The target is an Mce-associated membrane protein from Actinomyces oris, and the sequence used here may cover just one of its domains.

Target sequence: MASIPKDLDAEQSQVIKAYVDYDRATWDAYRDMNGTTAVESVTTGDQYQAFKKVYDERAAAGQHVEGEASTAITSVQINPDRYSSTVTVCADETKVRLISQDGAQVPSDDLGHKISLAVSLIKNDQGWVVNYSSVESVDQC

The starting binder is a 70-residue minibinder: MSRRVAEQFLEAMRRYAENGSYLVQQWLESLERNFERVKRTGDPEDEREFARRLRSFIRFAERLEEKKRS

The site centres on a target strand running from Tyr132 to Val138, along with Ile115 on another strand. Around them lie loop residues Asp109, Asp110, His113, Asp139 and Gln140, and a helix bearing Lys53, Val54 and Glu57. The binder meets this surface mainly with its second helix, which includes positions 22 to 33, and its third, which includes positions 49 to 68.

Every structure here is computed, and every binding outcome is inferred from those models rather than measured. Each design adds mutations to the incumbent, the best binder so far, and is compared with it.

## Design 1: Y22P and Q26Y

The first design combines Y22P with Q26Y and is predicted to bind more weakly. In the incumbent, binder Tyr22 rests against target Val54 and hydrogen bonds through its backbone to Asp110, while binder Gln26 only grazes Ser133 and Val135. Proline lacks both the aromatic ring and a backbone NH, so it is a plausible culprit. However, the mutant cannot be placed reliably on the target, and the two changes cannot be separated.

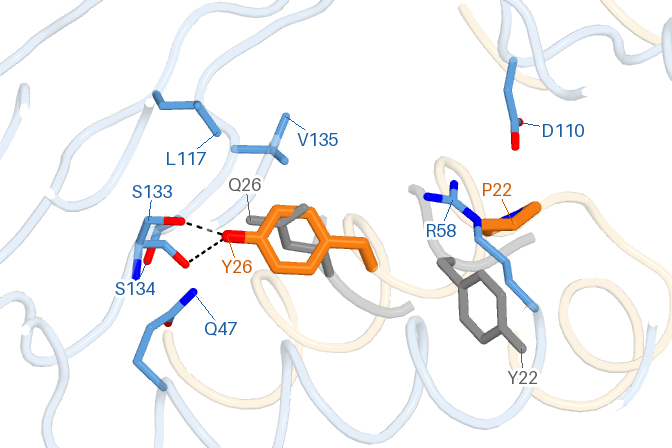
Q26Y and Y22P near target Asp110, Ser133 and Val135, with old side chains in gray, new ones in orange and target residues in blue. Throughout, dashed lines are the polar contacts of just the one model drawn; only those that persist from model to model count as bonds in the text.

## Design 2: L23K and K68N

With L23K and K68N, predicted affinity decreases. Binder Leu23 nestles among target His113, Ile115 and Val138, with its backbone hydrogen bonded to Asp110, and binder Lys68 forms a salt bridge with Asp109. The mutant has no dependable modelled position. Putting a charge into a largely nonpolar patch could be costly, as could neutralising the salt bridge.

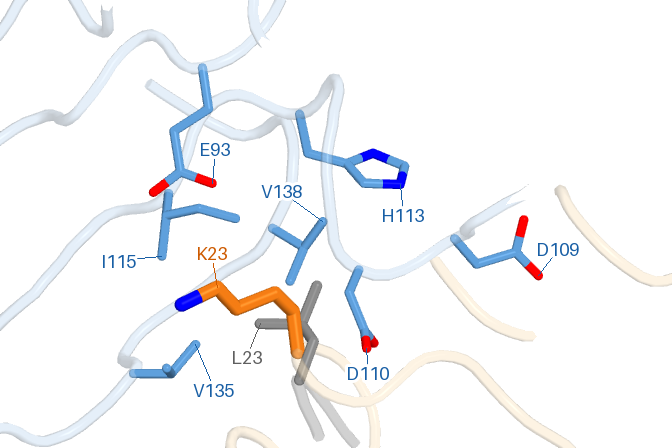
L23K beside target Asp110, His113, Ile115 and Val138.

## Design 3: W27M

W27M leaves predicted binding essentially unchanged. Binder Trp27 lies across target Val135, Ser137 and Val138, whereas methionine keeps the valines and loses Ser137. Elsewhere, binder Ser30 and Arg53 gain hydrogen bonds to target Ser134, and binder Arg63 pairs with Asp139. A smaller nonpolar side chain seems adequate here, perhaps helped by those adjustments. The starting design remains the incumbent.

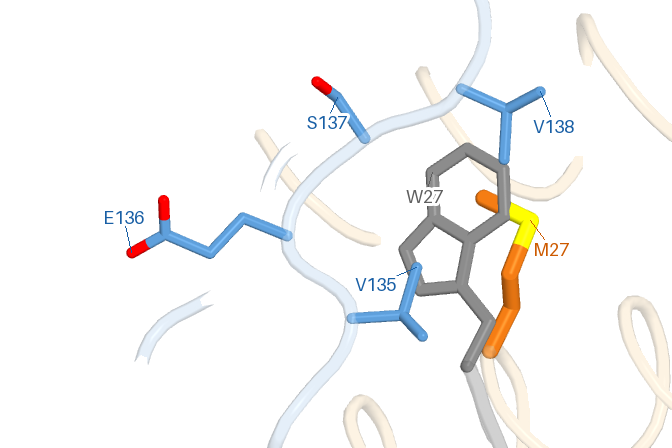
W27M over the target strand from Val135 to Val138.

## Design 4: F60A

F60A is predicted to diminish binding. The ring of binder Phe60 covers target His113 and Val138, part of the patch that Leu23 also touches. Alanine is presumably too short to do the same, and the model no longer settles on a clear complex. As a lone mutation, this is direct evidence that the side chain matters, whether for contact, for supporting the binder's fold, or both.

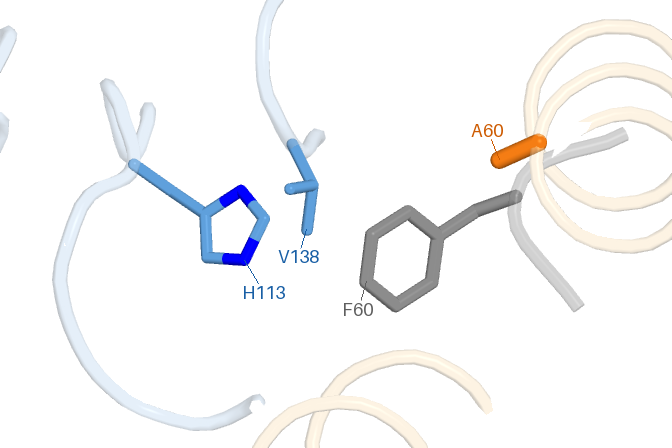
F60A next to target His113 and Val138.

## Design 5: Q26L and S56K

Predicted affinity holds about level after Q26L and S56K. Binder Leu26 makes firmer contact with target Val135 than glutamine did. Binder Lys56 merely brushes Glu136, Ser137 and Gln140, where serine brushed Gln140, and binder Arg53 stops packing against Glu136. Both positions appear tolerant, but the pair brings no net benefit and is not kept.

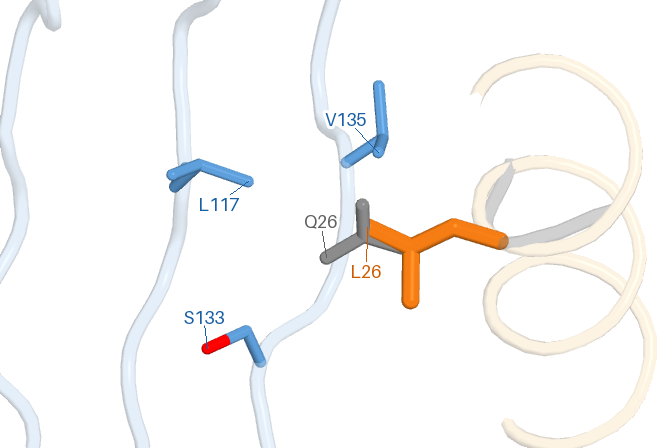
Q26L with target Leu117, Ser133 and Val135.

## Design 6: L23F and R53Y

The modelled interaction gets weaker with L23F and R53Y. Phenylalanine keeps binder position 23 nonpolar, but its rigid ring may not suit the space by target His113, Ile115 and Val138. Tyrosine also cannot reproduce the salt bridge from binder Arg53 to target Glu136. With no trustworthy structure for the mutant, neither explanation is established.

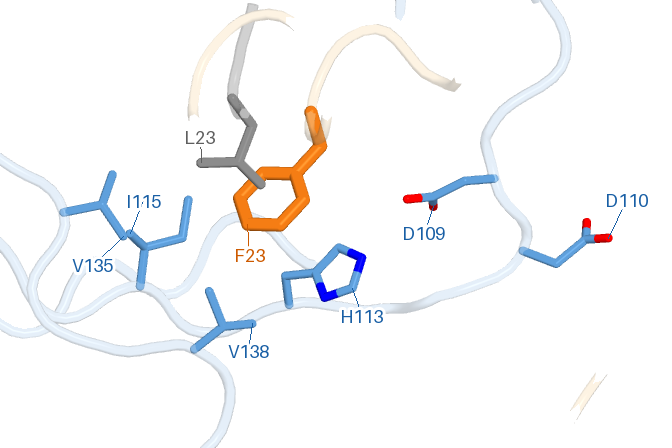
L23F among target His113, Ile115, Val135 and Val138.

## Design 7: R33E and R63V

Introducing R33E and R63V reduces predicted binding. Binder Arg33 leans on target Tyr132, while binder Arg63 only skims Val138 and Asp139. Glutamate is shorter than arginine and reverses its charge, which may be unwelcome on this acidic target. Valine is also a poor helix former. How the mutant would dock is unclear, so both remain possible causes.

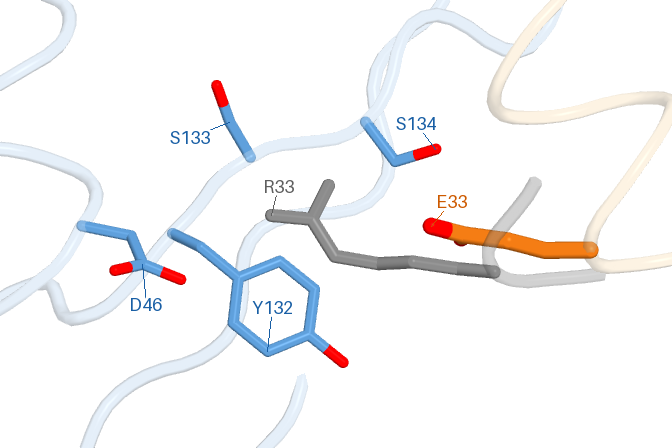
R33E near target Asp46, Tyr132, Ser133 and Ser134.

## Design 8: L23V and F60M

The design carrying L23V and F60M is predicted to bind far more weakly. Binder Leu23 and Phe60 both contact target His113 and Val138, and the mutant yields no convincing complex. Each substitution looks conservative, yet valine shortens one side chain and methionine removes the other's ring. Together they probably leave the shared patch poorly covered, a reminder that shape matters as well as hydrophobicity.

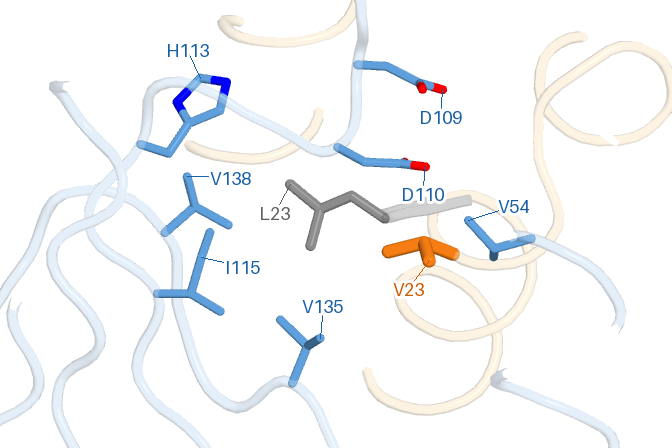
L23V facing target His113, Ile115 and Val138.

## Design 9: L23D and R59N

Predicted affinity decreases with L23D and R59N. Binder Arg59 has no persistent target contact in the incumbent, so suspicion falls mainly on position 23. Aspartate there would bring a negative charge against target Ile115 and Val138 and close to acidic Asp110. This remains an inference, since the mutant's placement is uncertain.

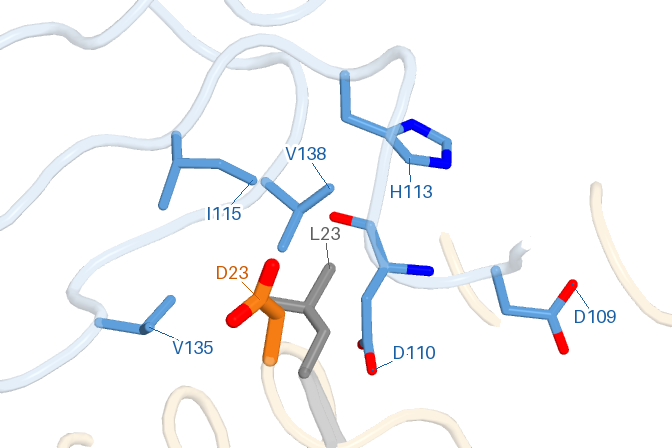
L23D near target Asp109, Asp110, Ile115 and Val138.

## Design 10: Q25R and S56G

Q25R with S56G makes little difference to predicted binding. Binder Gln25 hydrogen bonds to target Lys53. Arginine instead forms a salt bridge with Glu57, but brings its positive charge close to that lysine, so attraction and repulsion may cancel. Binder Gly56 gives up only serine's faint contact with Gln140. The incumbent stays.

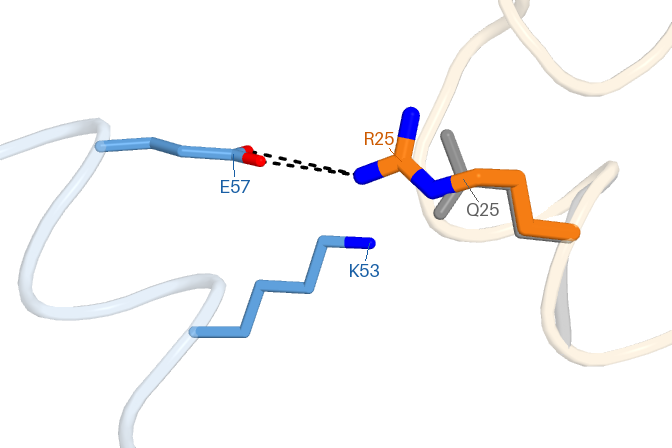
Q25R alongside target Lys53 and Glu57.

## Design 11: L23M and Q26H

Pairing L23M with Q26H weakens the modelled interaction and leaves the binding arrangement unresolved. Methionine is close to leucine in size, but is unbranched and more flexible, and may fit less snugly against target His113, Ile115 and Val138. Binder Gln26 has little contact to lose, although histidine could cause trouble of its own. Every replacement of Leu23 so far has fared worse, always alongside another mutation.

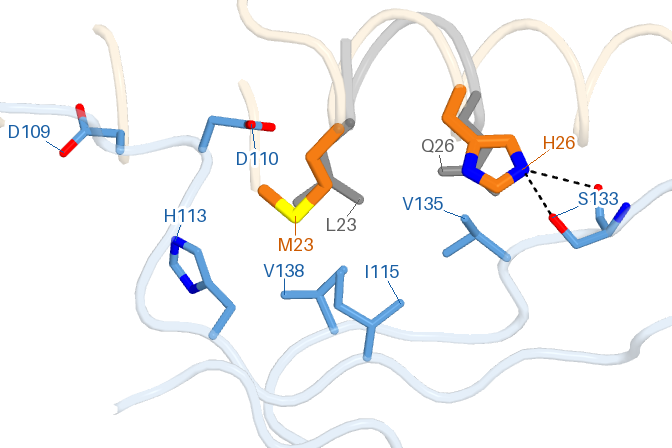
L23M and Q26H with target His113, Ile115, Ser133, Val135 and Val138.

## Design 12: R59S and K68R

After R59S and K68R, predicted binding is about the same. Binder Arg68 preserves the salt bridge that lysine made with target Asp109, and position 59 has no lasting target contact before or after. Either positive side chain seems to serve here, and the starting design is still the incumbent.

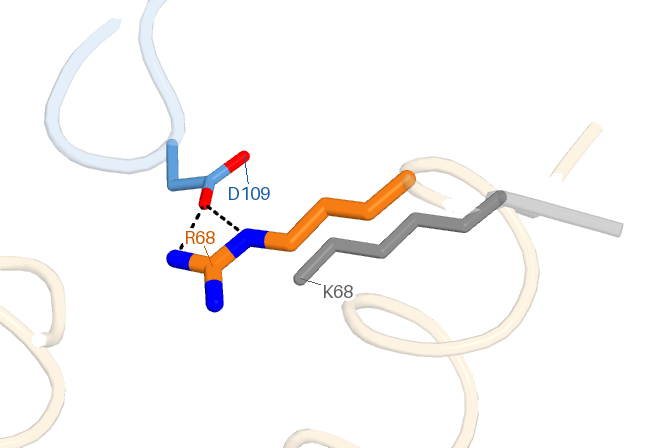
K68R beside target Asp109.

## Design 13: W27F

W27F is predicted to boost binding. Binder Phe27 retains tryptophan's contacts with target Val135, Ser137 and Val138 and adds Glu136. Binder Ser56 also gains a hydrogen bond to Gln140, while Phe60 loses contact with His113. Since methionine merely matched tryptophan, the inference is that a compact, flat ring fits this strand better than a larger ring or a flexible chain. This design becomes the incumbent.

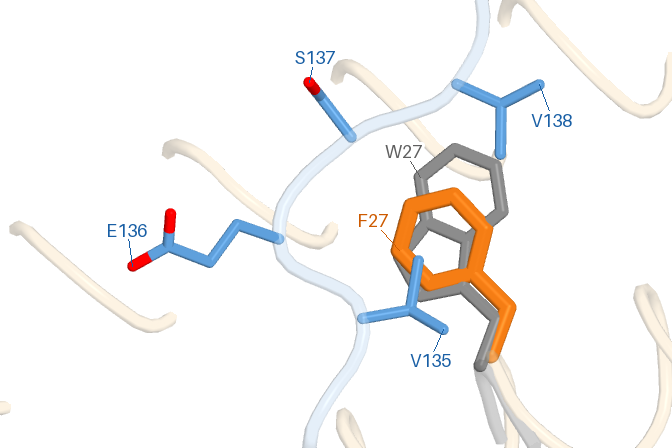
W27F against target Val135, Glu136, Ser137 and Val138.

## Design 14: S21P and S56A

Adding S21P and S56A improves predicted binding. Binder Pro21 still touches target Asp109 but loses serine's hydrogen bond to Asp110. Binder Ala56 still touches Ser137 but loses the hydrogen bond to Gln140. The contacts therefore do not explain the gain. Proline may stiffen the loop leading into the second helix, and alanine may stabilise the third helix. Both are carried forward.

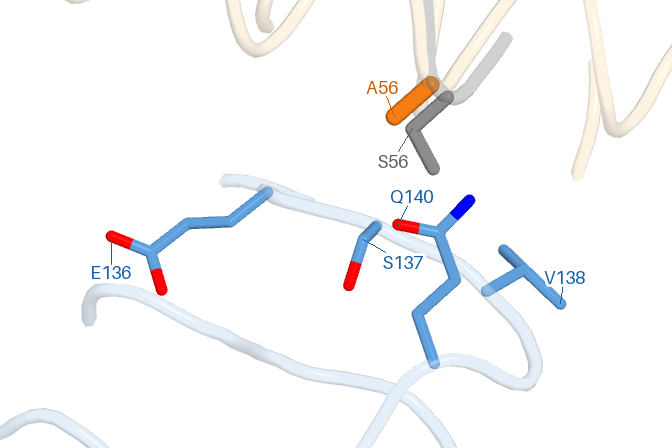
S56A near target Ser137, Val138 and Gln140.

## Design 15: Q26Y and E49N

With Q26Y and E49N, the modelled interaction stays about as strong. Where binder Gln26 just reaches target Val135, tyrosine lies against Ser133 and Val135 and hydrogen bonds to the side chain and backbone of Ser133. Binder Asn49 removes a negative charge near target Glu136. These changes look favorable but bring no predicted gain, so neither is kept. Tolerance of Tyr26 here does point toward Y22P as the problem in Design 1.

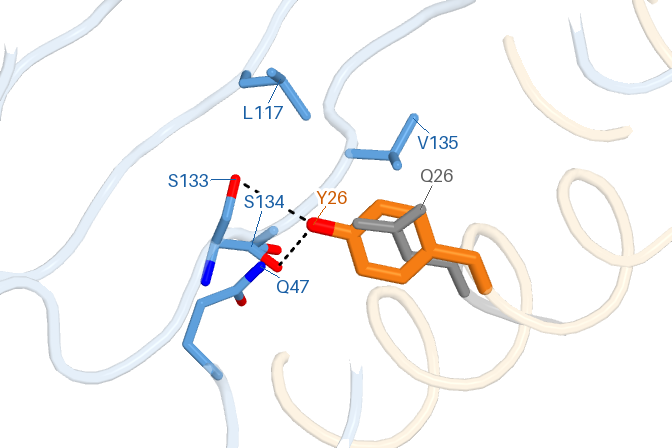
Q26Y beside target Ser133, Ser134 and Val135.

## Design 16: R53V and E62G

R53V and E62G together increase predicted affinity. Binder Arg53 had both close contact and a salt bridge with target Glu136, whereas valine only brushes Val135 and Glu136. Binder position 62 makes no steady contact either way. The contacts offer no clear reason for the improvement, but the salt bridge is evidently dispensable, so its loss alone is unlikely to explain Design 6. Both mutations join the incumbent.

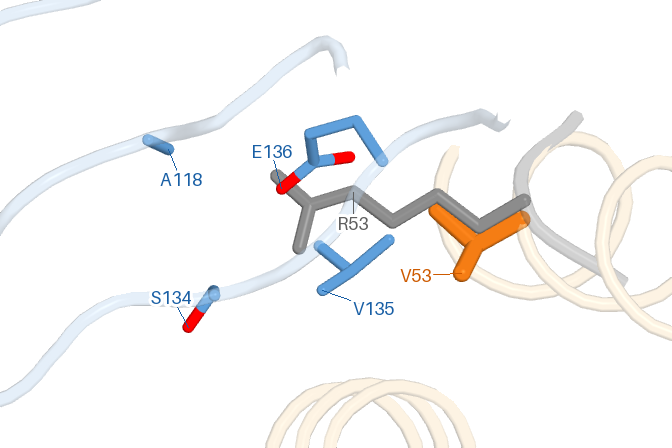
R53V near target Ser134, Val135 and Glu136.

## Design 17: Y22D and R63Q

Predicted binding falls sharply with Y22D and R63Q. In this incumbent, binder Tyr22 lies against target Lys53, Val54 and Glu57, hydrogen bonds to Glu57, and keeps its backbone bond to Asp110. Binder Arg63 hydrogen bonds to the backbone of Val138. The mutant cannot be positioned with confidence. Aspartate removes the broad ring and puts negative charge near Glu57 and Asp110, making it the likelier cause, though R63Q may contribute.

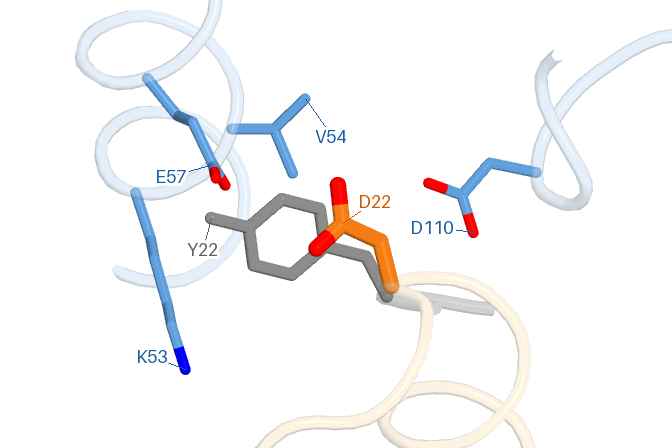
Y22D, laid onto the incumbent's pose, with target Lys53, Val54, Glu57 and Asp110.

## Design 18: R33K and A56G

The combination of R33K and A56G is predicted to bind more weakly. Binder Arg33 now touches target Tyr132 and hydrogen bonds to Ser134 and the backbone of Ser133. Lysine keeps only the Tyr132 contact, suggesting that charge alone cannot replace arginine's branched set of donors. Binder Gly56 loses contact with Ser137 and may loosen the helix, although glycine was tolerated in Design 10. New contacts from binder Ser30 to Ser134 and from Phe60 to His113 do not compensate.

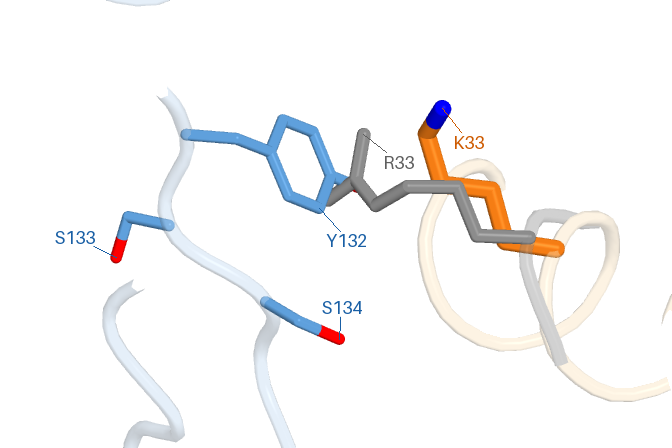
R33K with target Tyr132, Ser133 and Ser134.

## Design 19: A61V and R63L

With A61V and R63L, the modelled interaction gets stronger. Neither new side chain makes steady contact with the target, and binder position 63 gives up its hydrogen bond to the backbone of Val138. Binder Arg59 takes over that bond, and binder Arg52 gains a salt bridge with Glu136. The benefit may be indirect, through a small adjustment of the third helix, and cannot be assigned to either mutation. Both are kept.

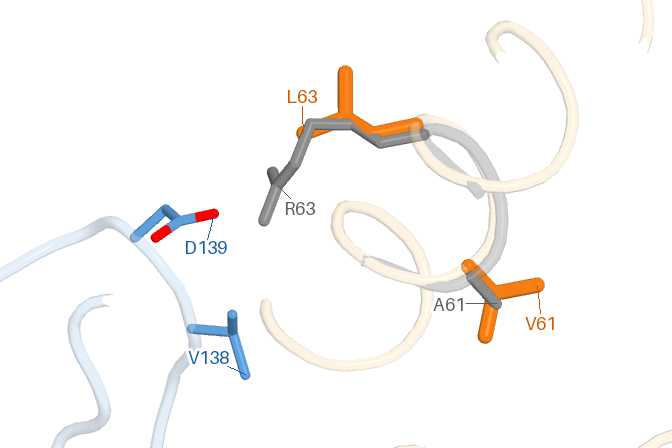
R63L and A61V, shown with target Val138 and Asp139.

## What this target wants

Design 19 is the best overall, carrying S21P, W27F, R53V, S56A, A61V, E62G and R63L. It is predicted to bind far more tightly than the starting design, and its interface is modelled with confidence.

Final sequence: MSRRVAEQFLEAMRRYAENGPYLVQQFLESLERNFERVKRTGDPEDEREFARVLRAFIRFVGLLEEKKRS

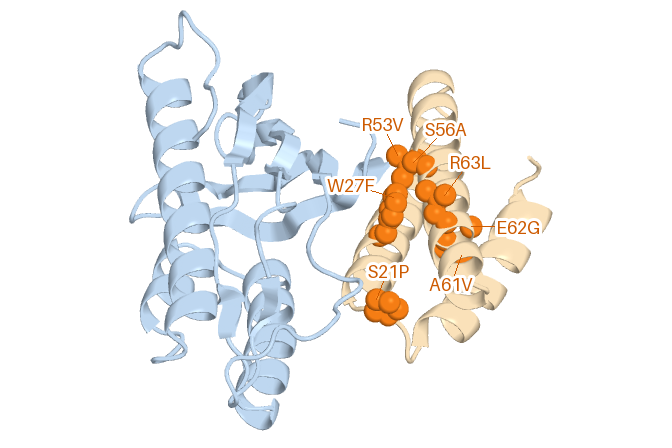
The final complex, with the target in pale blue, the binder in pale orange and the side chains that differ from the start as orange spheres.

The predictions favor a well-fitted nonpolar centre: binder Leu23 against target His113, Ile115 and Val138, Phe60 against Val138, and Phe27 along Val135 to Val138. Single mutations support phenylalanine at 27 and 60, while the case for leucine at 23 rests on paired changes. On one flank they favor Tyr22, with its ring against the target helix and its backbone bonded to Asp110. On the other they favor Arg33, reaching Tyr132 to Ser134.

Polar contacts complete the modelled interface. Binder Gln25 bonds to target Lys53, and Ser30 and Arg59 bond to the strand's backbone. Binder Arg52 pairs with Glu136, and Lys67 now supplies the salt bridge to Asp109. These edge contacts shift between models, and adding them does not reliably raise predicted affinity. Binder positions 25, 26 and 56 accept some variety, and the best design has proline at 21, alanine at 56 and nonpolar residues at 53, 61 and 63.

The predictions argue against charging or reshaping position 23, shrinking Phe60, replacing Tyr22 with proline or aspartate, and exchanging Arg33 for glutamate or lysine.